The surface that this binder covered on aminopyrimidine aminohydrolase from Lachnospiraceae was made of helices and adjoining loops, with polar side chains lying among hydrophobic ones. The binder was a helical minibinder of 79 residues. All structures, and all effects judged from their interfaces, were computed rather than measured.

Target sequence: MLYRKEVVMVDIKILRNTSDKIWQSCYQHPFVQEIGKGTLSREKFEFFLIQDYKFLLEYIKILSLEISKTNHKDVLYDLIEIQKKTFEGIKVHEQYLNAFEISEDRVNKAKIGLYNDAYISSLRNVTESKGVIEFLAAILPCPWSYHDFACKLIEINKKSLHQNPYKTWIQNYANKKTYLYIQEKLEEYSNKQKCEEIETLQKIFIRSLEYEYLFWDMCYRQTYNF

Starting binder, the first running best: SMIEIVEELMDEAKEILWPLQKIYVKLIRKKEEAKKNGGDQDDIDELSEQIDTVGSLLDIVFEILDILDEIKDILEKMQ

Folding the sequences together gives this model.
Amino acid sequence: MLYRKEVVMVDIKILRNTSDKIWQSCYQHPFVQEIGKGTLSREKFEFFLIQDYKFLLEYIKILSLEISKTNHKDVLYDLIEIQKKTFEGIKVHEQYLNAFEISEDRVNKAKIGLYNDAYISSLRNVTESKGVIEFLAAILPCPWSYHDFACKLIEINKKSLHQNPYKTWIQNYANKKTYLYIQEKLEEYSNKQKCEEIETLQKIFIRSLEYEYLFWDMCYRQTYNF
Amino acid sequence: SMIEIVEELMDEAKEILWPLQKIYVKLIRKKEEAKKNGGDQDDIDELSEQIDTVGSLLDIVFEILDILDEIKDILEKMQ
């Protein structure tokens, strides 16, 4: 039996377009919409800040795992750069915790929620079982969707933004373009290696967005469990 | 280097940003409490004016950060 696979270049637009249904579901989630309107309860936002901070602390360790796998100097440098940007994001989260007067003790005592842990475990599995191209596809949806949503929320809620307690959180992500670096490296690596399995990347990208949705929902319900 | 100078300026802008954010959140909380407790309308209006002023300062600081980020991007591409 003779079979051929067509070599397909990764086009970031394909990943975005095929994920539009889950992308739109994330954007329309009550948590996201209520941040934009300024109507999200402070308690739900504080729950989110703590869970997202804990996520980022695990994510930077997962980046260390991915870094440890490579034998290529260029990949090493690029992953270290992503890790540096992640560390900057952790410092920003610490400032938000401070602005909302969330104590270190409260952060340390909080559990990692079920869907937070599931998302972390999904990223760890990609790191341990797949290559760097798949890893980049798994980590791209978060910063890209946050930026996209922030820009849309500013435009739609323009008249109320000055009274919105979440104003600077939204503005920060609207101004943050770190996802572009990940896009660039994903395209660069897939072109050099002539990635043959675009459907695998699509599934990984969509799965990360599904975990984003569950993360939003977890924070809206303020639950550590199912 | 020029990139290092731009990064230092961005760090300084962030040091202005976070105290302003803390003031902003505090003012919003005060306004919400005043409205719940049937507070004096003149006091609520004053808080709203203060919130708008701090919000405008926040907009300026974010605009500065956006400009500095553009400068940094250009400098990086020149290297």

Following E32->R, the binder was predicted to bind less tightly. On its first helix, E32 had no steady partner, whereas arginine hydrogen-bonded to the backbone of target G38 and lay against P165. Losses elsewhere, including the salt bridge from binder D66 to target K177, may have outweighed these gains.

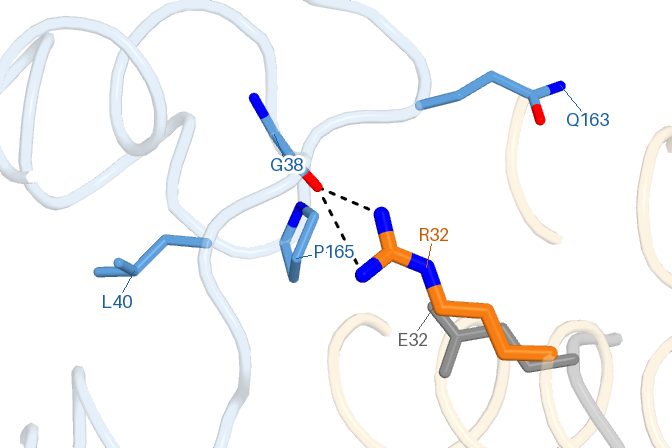
E32->R near target G38 and P165, with the old side chain gray, the new one orange and target residues blue. Dashes in these pictures mark polar contacts in a single prediction; the discussion ignores those that don't recur across predictions.

D52->P, compared with the running best, was predicted to reduce affinity. The aspartate, on the second helix, had hydrogen-bonded to target Q163. Proline hardly reached that residue, and binder I28 and I51 lost touch with it too. Lacking an amide hydrogen, proline may also have strained the helix.

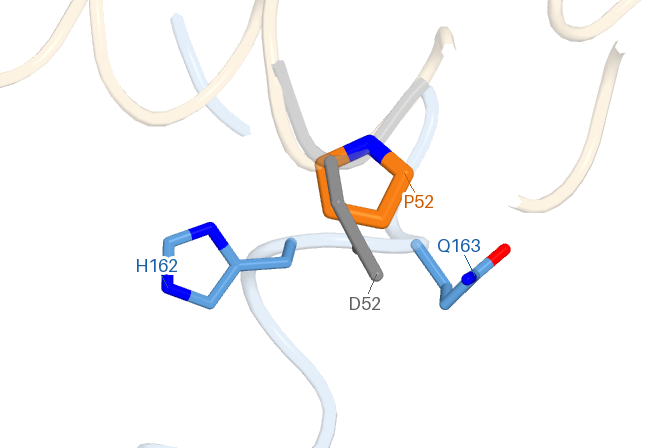
D52->P beside target H162 and Q163.

The next variant carried D59->F, and predicted affinity worsened sharply. On the second helix, D59 had hydrogen-bonded to target H162 and Q171 and formed a salt bridge with K167. A phenyl ring can do neither, a likely cause, although the variant could not be placed reliably enough to read its contacts.

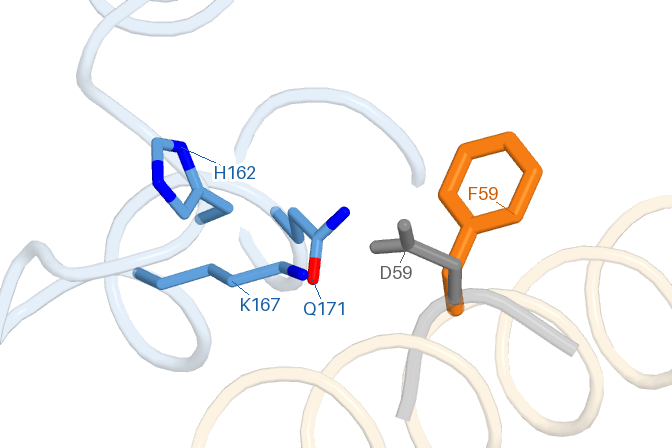
D59->F among target H162, K167 and Q171.

Following I28->L, R29->V and L58->Q together, the binder was expected to bind far less tightly. Leucine kept contact with target P165 but not Q163, valine gave up a salt bridge with target E101, and glutamine exchanged packing against target T168 for a hydrogen bond. No single replacement could be blamed.

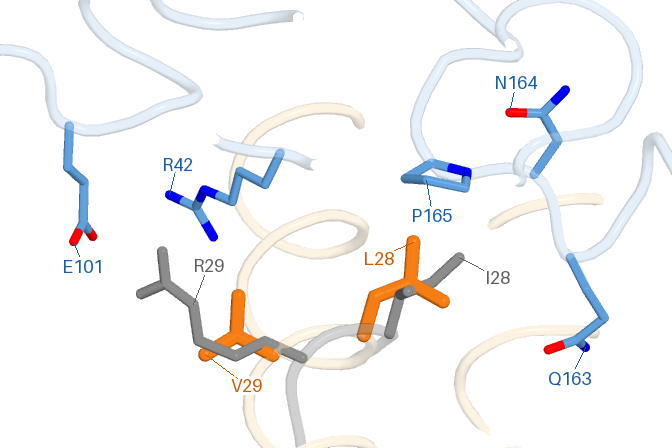
I28->L and R29->V near target R42, E101, Q163 and P165.

D59->E was predicted to reduce affinity greatly. Glutamate kept the salt bridge with target K167 but lost the hydrogen bonds to H162 and Q171. Charge alone was apparently insufficient: the site seemed to need a carboxylate held at aspartate's shorter reach.

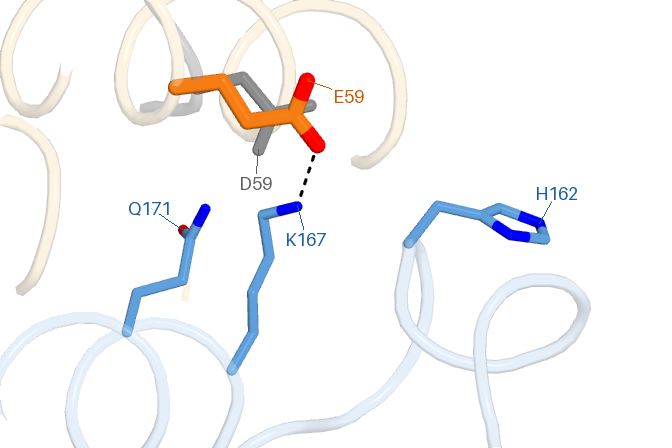
D59->E among target H162, K167 and Q171.

With D52->E, predicted affinity was roughly maintained. The longer side chain rested against target H162 instead of hydrogen-bonding to Q163, perhaps an even trade. The starting design remained the running best.

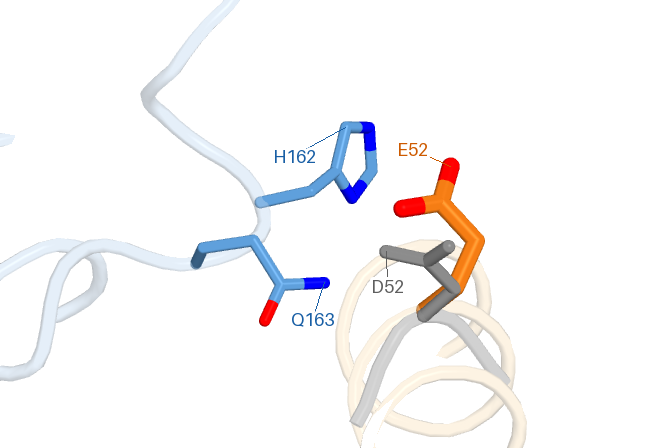
D52->E beside target H162 and Q163.

Following Y24->H, the binder was predicted to bind far more tightly, and this variant became the running best. Histidine, on the first helix, kept the hydrogen bond to the backbone of target H162 and the contact with K167, while giving up N164 and P165. Binder Q21 gained contact with target Y96 and A99, but it had also done so under D52->E without benefit. The smaller ring may have fitted more comfortably beside the target loop, though the contacts alone did not explain so large a gain.

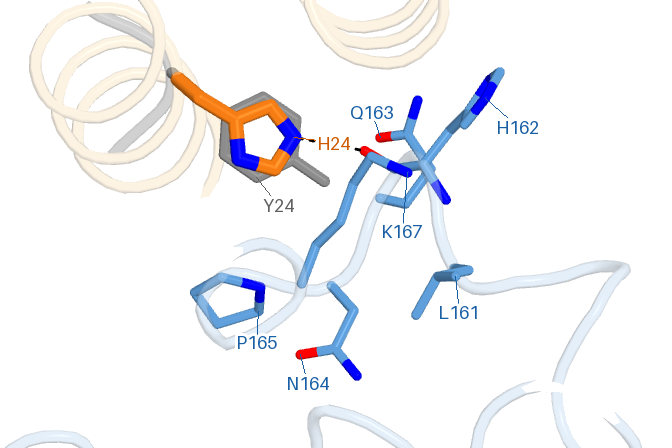
Y24->H beside target H162, N164, P165 and K167.

R29->K, compared with the new running best, was predicted to leave affinity about the same, and was not kept. Lysine lost the salt bridge with target E101 and still placed a positive charge near target R42, suggesting that the bridge had contributed little.

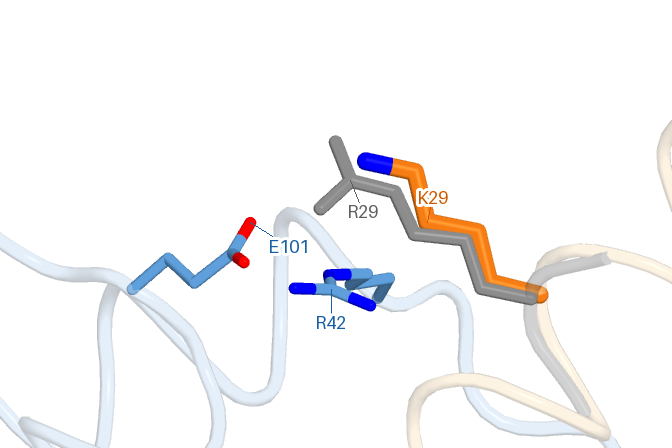
R29->K near target R42 and E101.

Next came S56->F, and computed affinity held about level. Both side chains only grazed target H162 from the second helix, so the added bulk found no new partner. Serine stayed.

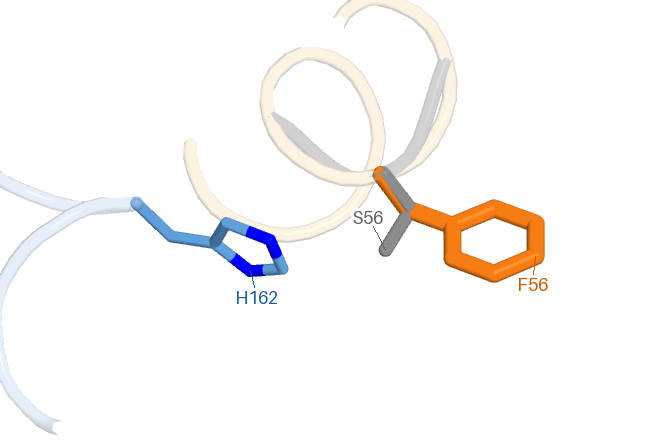
S56->F near target H162.

Following G55->N, the binder was expected to bind much less tightly. Glycine, on the second helix, had scarcely met target H162 and K167. Asparagine hydrogen-bonded to both, but binder S48 lost its backbone hydrogen bond to target Q163, and binder L58 lost contact with K167. A side chain here probably crowded a close approach to the target.

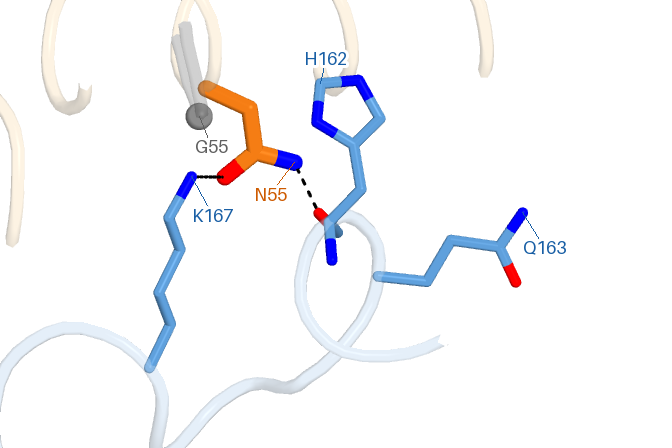
G55->N beside target H162, Q163 and K167.

W18->Y, R29->F and E32->R together were predicted to enhance affinity, and all three were carried forward. Along the first helix, tyrosine kept contact with target Q95 but not V92. Phenylalanine gave up the bridge to target E101, removed the like charge beside R42, and settled against R42, F100 and P165. Arginine again reached target G38 and P165. Since E32->R alone had been unfavorable, its effect may have depended on its neighbors, but the credit could not be divided.

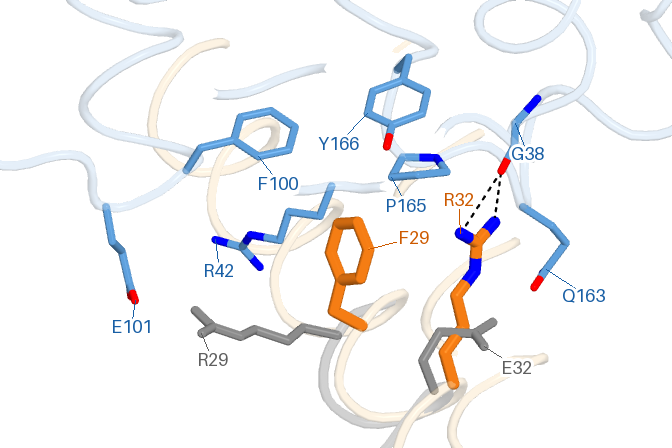
R29->F and E32->R near target G38, R42, F100 and P165.

The next variant combined K22->M, I51->L and F62->H. Predicted affinity fell steeply. Methionine lost a hydrogen bond to target N98, leucine retained contact with target Q163, and histidine gained a hydrogen bond to target Q171 but no longer covered N172. The changes at binder positions 22 and 62 were plausible causes, though neither was isolated.

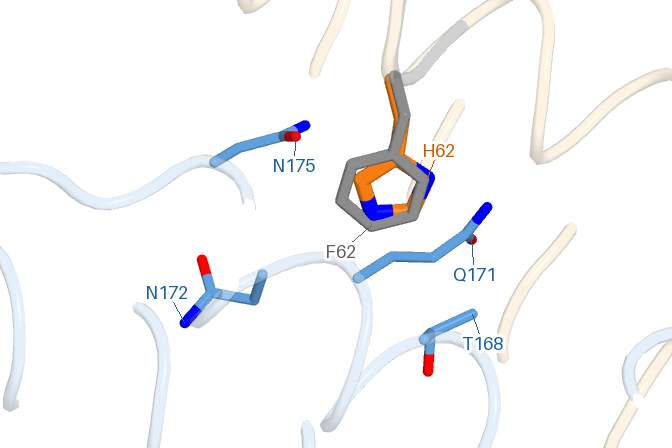
F62->H against target T168, Q171, N172 and N175.

Following D52->E, now in the updated running best, the binder was predicted to bind about as tightly as before. Glutamate kept the hydrogen bond to target Q163 and added another to H162. The cost of ordering a more flexible side chain may have offset this, and aspartate was retained.

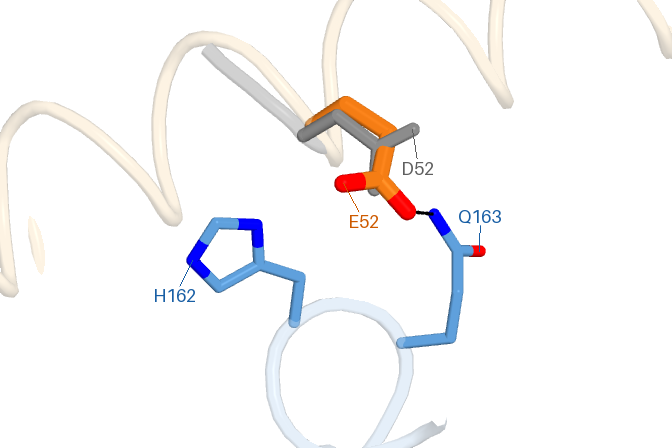
D52->E with target H162 and Q163.

V25->L, F29->Q and F62->N, compared with the running best, were predicted to reduce affinity. Leucine extended its contact from target F100 to A99 and P165. Glutamine hydrogen-bonded to target R42 and asparagine to target N175, but most of the packing supplied by the two rings disappeared. The polar contacts probably failed to repay that loss, although the effects could not be separated.

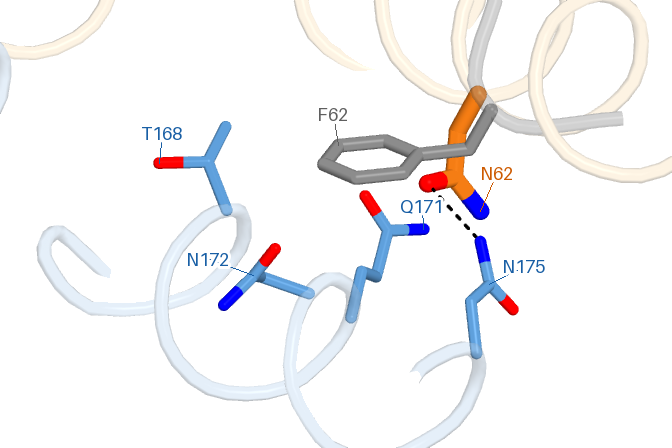
F62->N against target T168, Q171, N172 and N175.

With Q21->P, modelled affinity worsened. Glutamine had touched target Y96, A99 and T168 and hydrogen-bonded to the last, whereas proline merely rested against T168. Neighboring binder K22 also lost its hydrogen bond to target N98, consistent with a disturbed first helix.

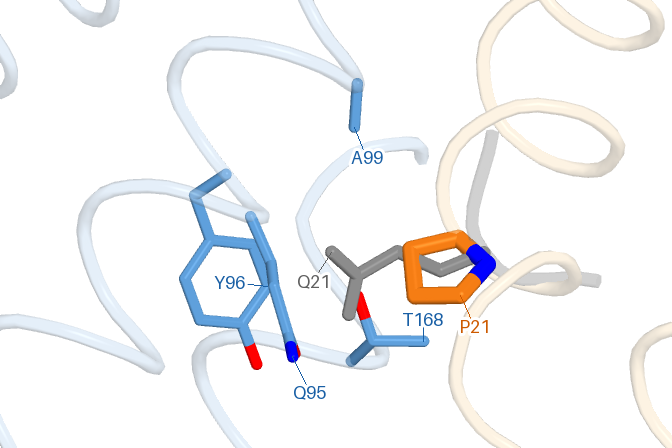
Q21->P near target Y96, A99 and T168.

Following Y18->G, the binder was expected to bind about as tightly as the running best, which kept its tyrosine. Contact with target Q95 nearly vanished, and binder Q21, F29 and L58 each lost an interaction. The contacts did not explain this tolerance, but the ring appeared dispensable.

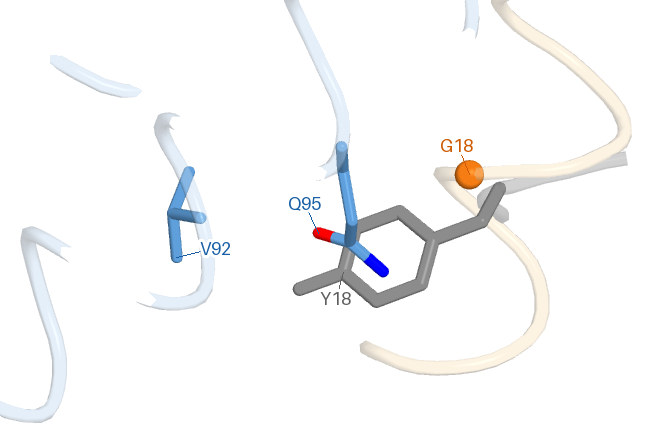
Y18->G near target V92 and Q95.

F29->L, S56->Y and L58->I together were predicted to reduce affinity. Leucine kept target R42 but lost F100 and P165, tyrosine only brushed target H162, as serine had, and isoleucine kept target K167 but lost T168. Thinner packing was a possible cause, though Y18->G had shed some of the same contacts without penalty.

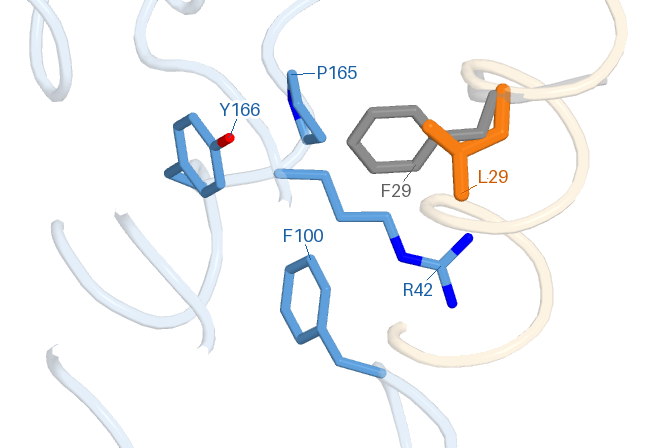
F29->L near target R42, F100 and P165.

The best design overall carried W18->Y, Y24->H, R29->F and E32->R. Its interface was modelled with confidence, and its predicted affinity was far better than at the start.

Final binder: SMIEIVEELMDEAKEILYPLQKIHVKLIFKKREAKKNGGDQDDIDELSEQIDTVGSLLDIVFEILDILDEIKDILEKMQ

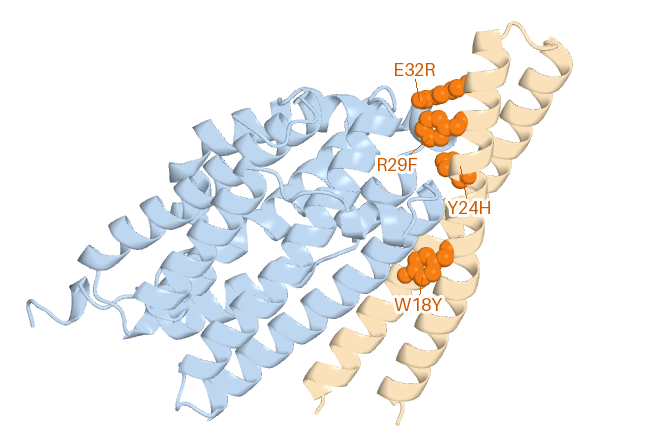
The final complex, with the target pale blue, the binder pale orange and side chains that differ from the start as orange spheres.

The predictions favored a binder closely fitted to the target stretch from H162 to N175. The clearest preferences were for histidine at binder position 24, bonded to the loop backbone; aspartate at 59, joining target H162, K167 and Q171; and glycine at 55, apparently leaving room. Glutamine suited position 21, and either acidic residue served at 52. Combined replacements suggested, less firmly, phenylalanine at 29 and 62, lysine at 22 and leucine at 58, with arginine at 32 favored only alongside the changes at 18 and 29. Positions 18 and 56 tolerated large changes in size. The predictions disfavored proline at 21 or 52, larger side chains at 55 or 59, and variants that traded aromatic packing for extra hydrogen bonds.